# Shaping a minibinder against alpha-ribazole phosphatase

The target was alpha-ribazole phosphatase from Alteromonadaceae.

Target sequence: MNKMANTTIDLLRHGDVAGKSALYGHTDVALSDDGWQKMQSQTESLPIPDVIISSPLSRCYAFAKNTGNTKLIPVQTSNDLMECNFGRWDGVAFDDLHGNLQNEWPLLDAFWQSPSTNTPPQGEALAAMYQRVCKGFTDICQQYKGQRVLVVSHGGVIRQIVASILGIDWQGGDLYQQLSIEYASLTRIVILDVPNAKPILKFIGKPAPLESQF

Starting minibinder sequence: MEETFRRYRRAFRLLLSSEELLREAMEALQRMFDRSVEREYGGGATEEQKERVLEREGEHLLRLLQIQQMFS

Predicted complex (target, then binder):
Amino acid sequence: MNKMANTTIDLLRHGDVAGKSALYGHTDVALSDDGWQKMQSQTESLPIPDVIISSPLSRCYAFAKNTGNTKLIPVQTSNDLMECNFGRWDGVAFDDLHGNLQNEWPLLDAFWQSPSTNTPPQGEALAAMYQRVCKGFTDICQQYKGQRVLVVSHGGVIRQIVASILGIDWQGGDLYQQLSIEYASLTRIVILDVPNAKPILKFIGKPAPLESQF
Amino acid sequence: MEETFRRYRRAFRLLLSSEELLREAMEALQRMFDRSVEREYGGGATEEQKERVLEREGEHLLRLLQIQQMFS
């Protein structure tokens, strides 16, 4: 009866963050005012979701919690939706990274070229990240079948979900270098309410309406 | 040297979403450049040596900004 509805999953990348430029993985940094406004503009025209599932990191969760409180939507967190842990590089301002970690510069370049074979020191192997991201996405699809879900997460996570759906090589640098998932962008997935339905990507990386002409 | 700074400014502009972030990136490039010139030449660098350092640091910061776009 009411289970004849498709499943819709909107993946929202958090907006720009406050503070100095750095690789923010597990380091908990807040959204900038601009980042918040872009996320708000992106979501204000969406149908109200049945649930919001967020990364626990503040740049995702603060927006998710505020939206849930304002619109009376249940909000849950999932550690599977957290960004890559950059280990020793995590949260280190680029200026400091250059000055204090200069012997690790070749490692940063290697990570750029082949992230699956060059784990940040004390960081998260890309294979481990892909495993948790795929599990997290599968769990959401199963648990919220027939519902509309807003997922608030990160650029690496969204790219890996897209790769899992399309069978794109998550190990190669091309996925991360060539697929644009901008801050506050939206990616929409629909799963039809029929047997053995595969996820359909309706669009990938749709920019927020307030994106500047920079 | 002025043209090289302009080249990196144009590249960073394509990756960054605001003038404030672009200004911060250019200031960081200047600091990285100044630090490296002092460390490697101690105030005696030729214009050619300075140009090489600027190009190297520009590429380093560009790479960090690109990694930030992939993740974070």

Every structure and outcome here came from computed predictions, not from measurements.

## The second helix and the C-terminal end

The first design changed R to E at position 35, in the binder's second helix, and was predicted to be harmless. R35 had formed a salt bridge with target D95 and hydrogen bonds with that residue's backbone and target H98, whereas glutamate only grazed H98. The contacts did not explain why this loss was tolerated. Only improvements were carried forward, so the start remained the parent sequence.

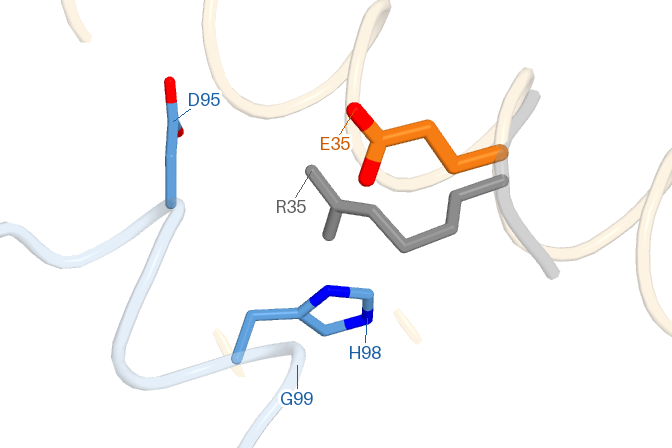
R to E at position 35, with the old side chain gray, the new one orange, and target D95, H98 and G99 blue. Here and below, any dashes link polar atoms that lie close in one sampled model; the text goes by what most predictions agree on, which may be fewer bonds.

Changing E to L at position 24 and S to D at position 72 was predicted to weaken binding. Position 24, in the second helix, had little contact to lose. At the binder's tip, D72 gained a salt bridge with target R59 but lost a hydrogen bond to the backbone of target Y24, and binder R35 lost its salt bridge. The new charge pair apparently did not cover the cost.

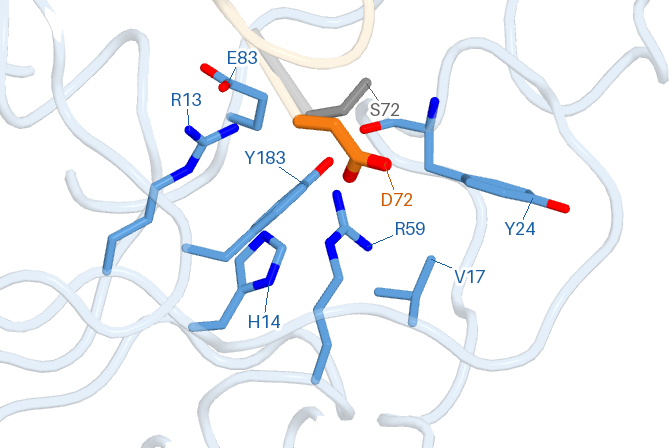
S to D at position 72, near target R13, Y24, R59 and E83.

Next came R to F at position 63, in the third helix, and F to V at position 71, in the tail, a pair predicted to be harmful. F63 still lay against target W112 but could not keep the salt bridge to target D109. F71 had filled a pocket lined by target E83, F86, F111, L126, G156 and Y176, of which the smaller valine reached only F86 and Y176. Either loss could have been responsible.

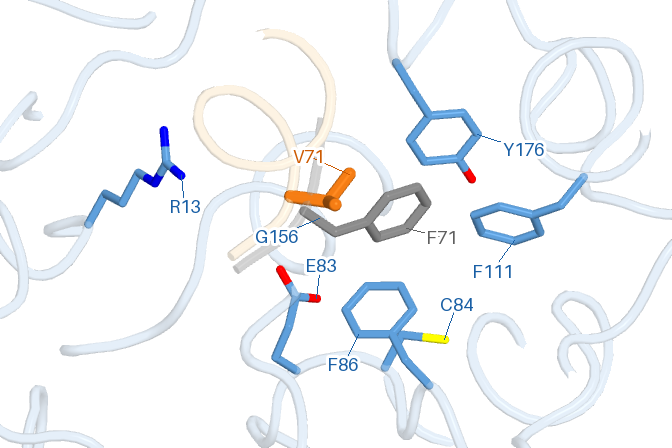
F to V at position 71, among target E83, F86, F111 and Y176.

Two third-helix mutations, L to Y at position 64 and M to E at position 70, were together predicted to weaken binding. Y64 added hydrogen bonds to the target backbone but left target L108. E70 formed a salt bridge with target R159 while losing contact with target Q177 and a backbone hydrogen bond to target G156. The added polar contacts may have come at the expense of fit.

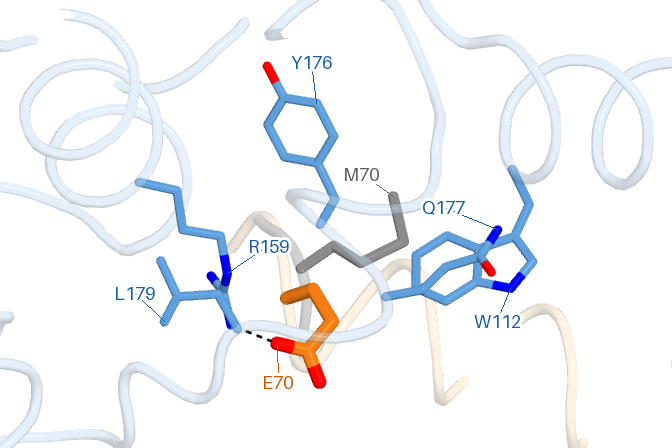
M to E at position 70, beside target W112, R159, Y176 and Q177.

Combining H to R at position 60 with S to Q at position 72 was predicted to strengthen binding. In the third helix, R60 rested on target W105 as histidine had. The longer Q72 reached target Y183 and added a backbone hydrogen bond with target G155. That made the tail the likelier source of the gain, though neither mutation was tested alone. Both entered the parent sequence.

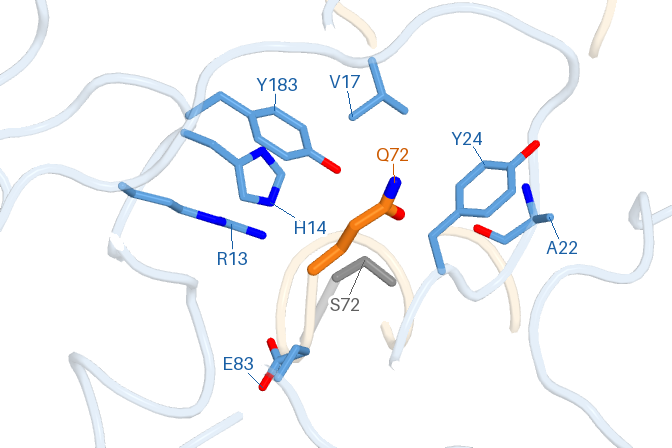
S to Q at position 72, with target R13, Y24, E83 and Y183.

## The third helix and the patch around target D95

On its own, Q to F at position 69 was predicted to be harmful. This residue, late in the third helix, kept its backbone hydrogen bond to target R13, and the ring added contact with target E182. The contacts offered no clear reason for the decline.

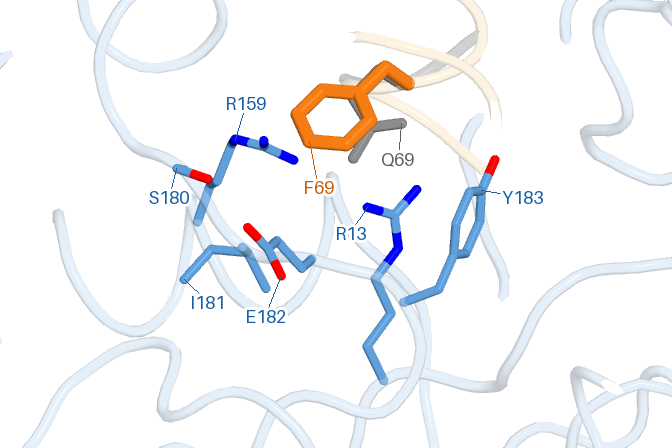
Q to F at position 69, near target R13, R159 and E182.

Changing L to S at position 64 and I to T at position 67 was predicted to weaken binding greatly. These third-helix residues had covered a hydrophobic stretch of the target. S64 kept target F94 but lost W105 and L108, while T67 lost target F86 and L108. Small polar side chains probably left that surface poorly covered, and burying a hydroxyl group without a partner is costly.

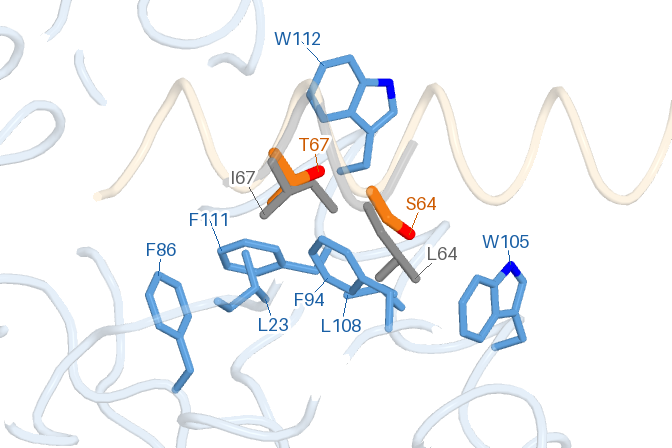
L to S at position 64 and I to T at position 67, facing target F86, F94, W105 and L108.

A design with R to H at position 35 and Q to L at position 69 was predicted to be harmful. The shorter H35 lost arginine's bonds to target D95 and H98. L69 preserved the bond to target R13, which used only the binder's backbone. The visible loss lay at position 35, but a cost from leucine could not be excluded.

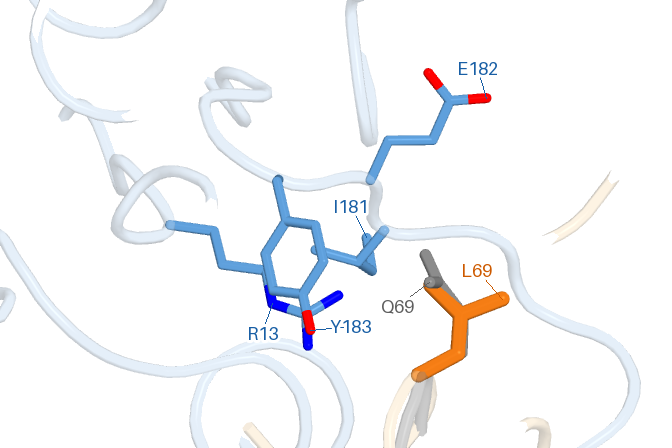
Q to L at position 69, with target R13, I181, E182 and Y183.

The single mutation R to M at position 35 was predicted to weaken binding. Uncharged methionine only brushed target D95 and H98, where arginine had bonded to both. Yet glutamate had given up the same bonds harmlessly in the starting sequence, so their loss was not a full explanation.

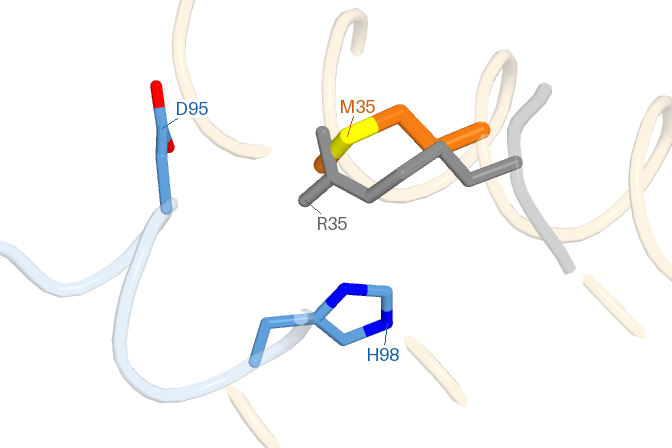
R to M at position 35, beside target D95 and H98.

Three second-helix mutations came together: E to P at position 19, L to K at position 21 and M to F at position 32. The set was predicted to be helpful. P19 stayed against target F214. Where leucine had made no lasting contact, K21 formed a salt bridge with target D16 and a hydrogen bond to the backbone of target V17. The broad F32 ring kept methionine's contact with target H98 and extended to F94 and D95. Charge pairing and wider packing may both have contributed, and all three mutations joined the parent sequence.

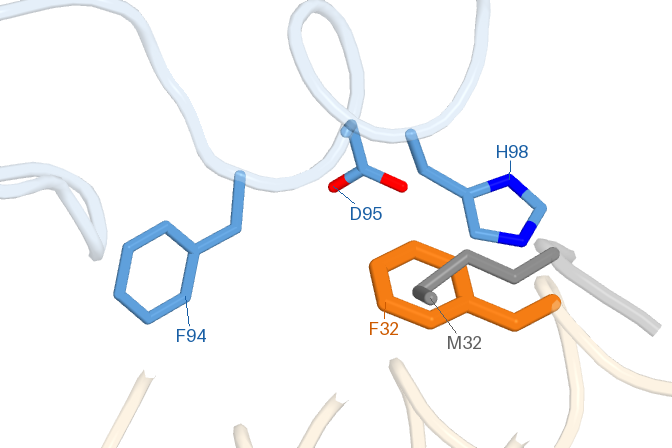
M to F at position 32, with target F94, D95 and H98.

## The tail pocket and the flanks of the interface

Changing Q to F at position 66, M to L at position 70 and F to S at position 71 was predicted to be harmful. F66 touched target W112 as glutamine had. L70 lost that tryptophan along with backbone hydrogen bonds to target G156 and R159, and S71 retained only target F86. As with valine earlier, an underfilled pocket was a plausible cause, although position 71 was never changed alone.

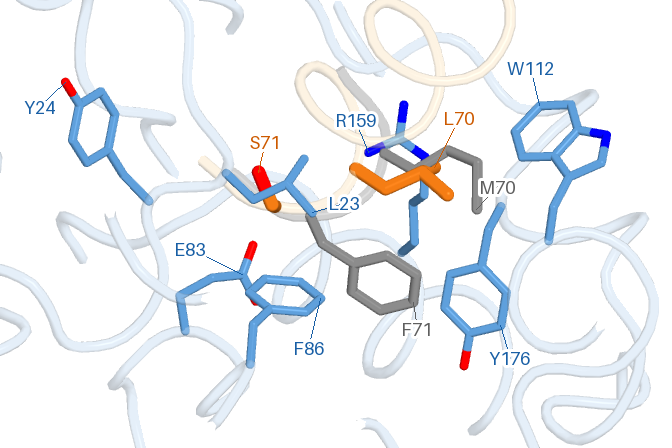
M to L at position 70 and F to S at position 71, among target F86, W112, R159 and Y176.

Reversing a charge, E to K at position 24, was predicted to be harmless. Glutamate's hydrogen bond to target S21 disappeared and lysine found no regular partner, suggesting that this bond mattered little. The parent sequence kept E24.

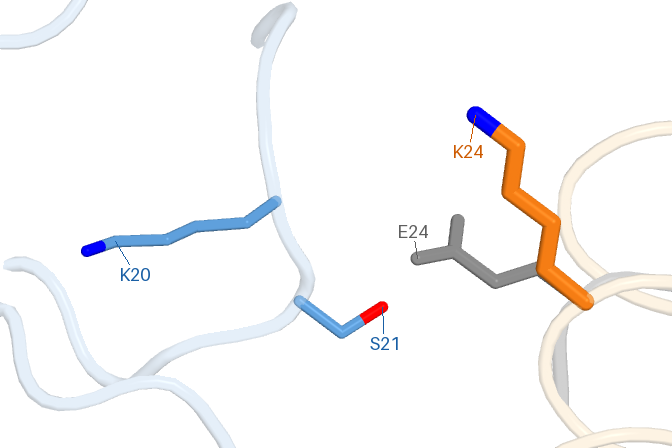
E to K at position 24, near target K20 and S21.

With R to M at position 60, predicted binding was essentially unchanged. Methionine lay against target L101 and W105 just as arginine had, so the site seemed to use the side chain's nonpolar length more than its charge. R60 stayed.

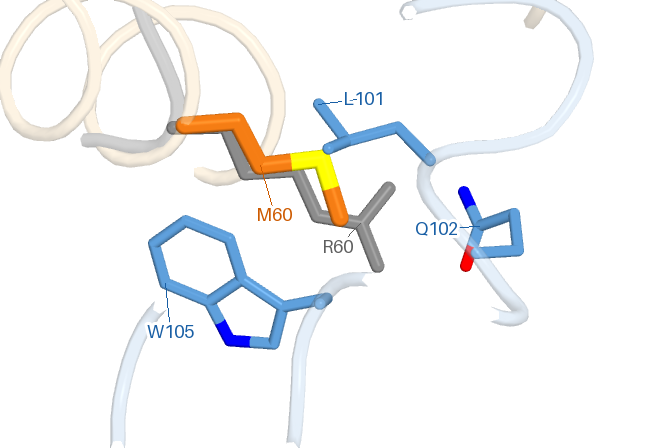
R to M at position 60, beside target L101, Q102 and W105.

The mutation R to W at position 63 was predicted to weaken binding. Tryptophan touched target D109 and W112, but lost the salt bridge to D109 and the contact with target W105. Even between two target tryptophans, a flexible, positively charged side chain appeared to fit better than another ring.

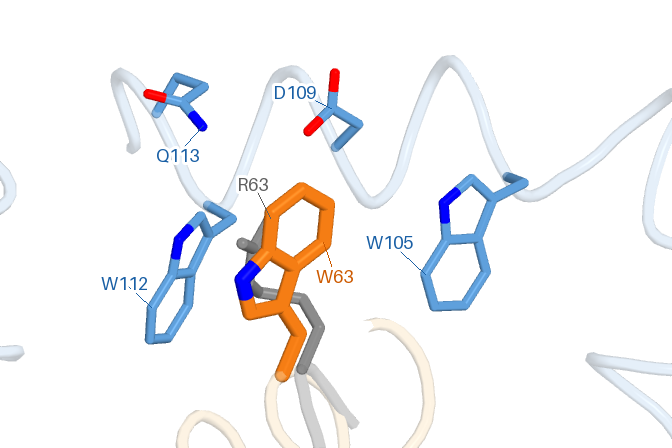
R to W at position 63, with target W105, D109 and W112.

Pairing R to M at position 35 with R to L at position 60 was predicted to be harmless. L60 maintained contact with target L101 and W105, while M35 let go of target D95 and H98. M35 had been predicted to be harmful in an earlier parent sequence, so its effect seemed to depend on context, perhaps on binder F32 or L60. Neither mutation was kept.

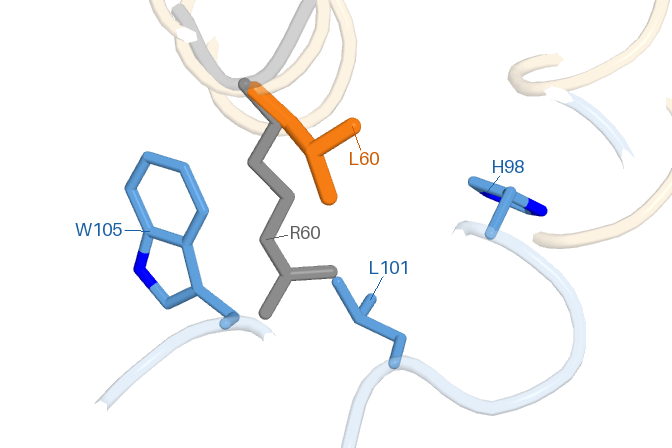
R to L at position 60, near target H98, L101 and W105.

Another design changed S to L at position 17, S to F at position 18 and R to H at position 63, and was predicted to be harmful. In the loop after the first helix, neither new side chain engaged the target, and the S17 hydrogen bond to target D16 vanished. Binder R13 and P19 also came away from target F214. H63 held target D109 with a hydrogen bond in place of a salt bridge, so either region could have been at fault.

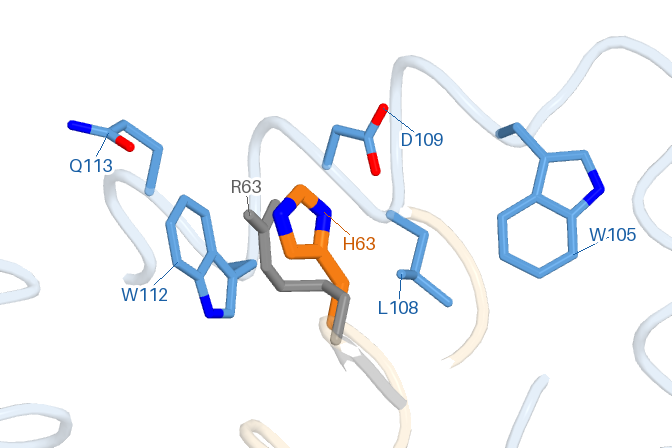
R to H at position 63, with target W105, D109 and W112.

## Around target F94 and H98

Changing A to I at position 28, in the second helix, was predicted to strengthen binding. Alanine had made no consistent contact, whereas isoleucine reached target F94. Several nearby contacts shifted, with binder R63 and I67 both meeting target L108. The larger hydrophobic side chain probably filled a gap beside the F94 ring, and it became part of the parent sequence.

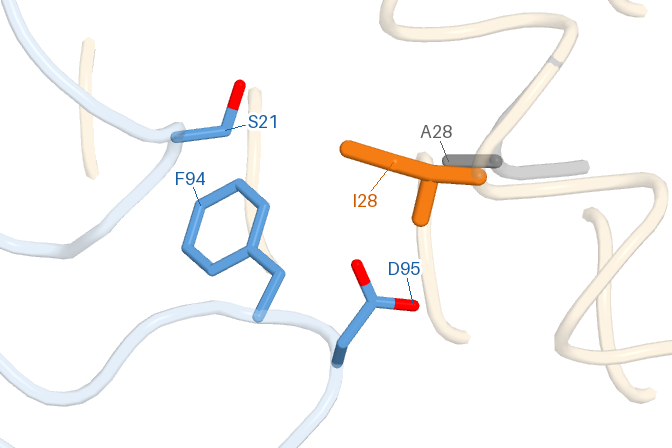
A to I at position 28, near target S21, F94 and D95.

Together, R to A at position 31 and E to L at position 57 were predicted to be very harmful. In the second helix, A31 lost the salt bridge to target D95. In the third, L57 could not reproduce glutamate's hydrogen bond to target H98 and scarcely reached it. Removing a polar anchor from each helix probably caused the drop, though their shares could not be separated.

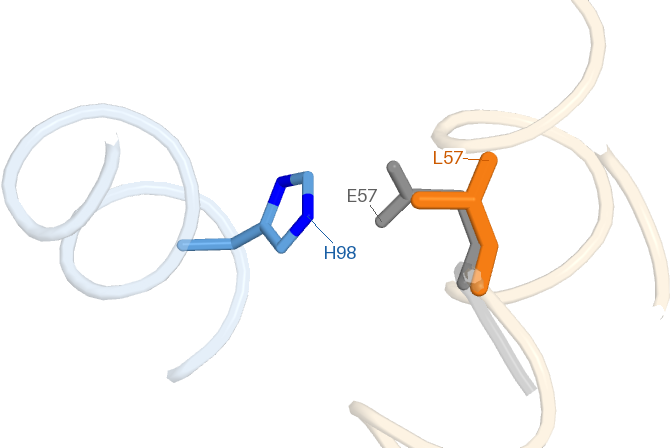
E to L at position 57, beside target H98.

## The interface as a whole

The best design was the one that introduced I28, on top of P19, K21, F32, R60 and Q72. It was predicted to bind far better than the start, with a confidently modelled interface.

Final sequence: MEETFRRYRRAFRLLLSSPEKLREAMEILQRFFDRSVEREYGGGATEEQKERVLEREGERLLRLLQIQQMFQ

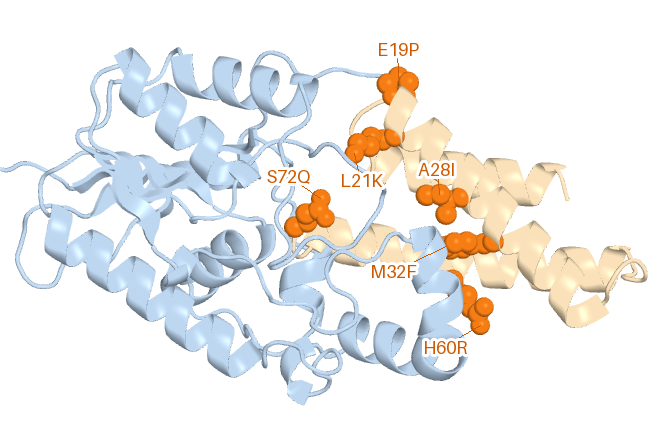
The final complex, with the target pale blue, the binder pale orange, and side chains that differ from the start as orange spheres.

The predictions favored a well-filled hydrophobic core. Binder I28, F32 and L64 gathered around target F94, binder I67 and M70 met target W112, and binder F71 occupied the pocket at target F86 and Y176. The best design also ended in a glutamine that reached target Y183, with the tail's backbone hydrogen bonded to the target.

Around that core, the predictions favored polar partners: binder R63 for target D109 and, on the evidence of combined mutations, binder K21, R31 and E57 for target D16, D95 and H98 respectively. Binder position 60 accepted arginine, methionine or leucine, position 24 tolerated a charge reversal, and the need for R35 varied with context.

The changes to avoid, by these predictions, were small or polar side chains at binder positions 64, 67 and 71, aromatic rings at 63 or 69, and removing R31 and E57 together. Designs that replaced M70, or put tyrosine at 64, aspartate at 72 or hydrophobic residues at 17 and 18, also fared worse, although each carried other mutations.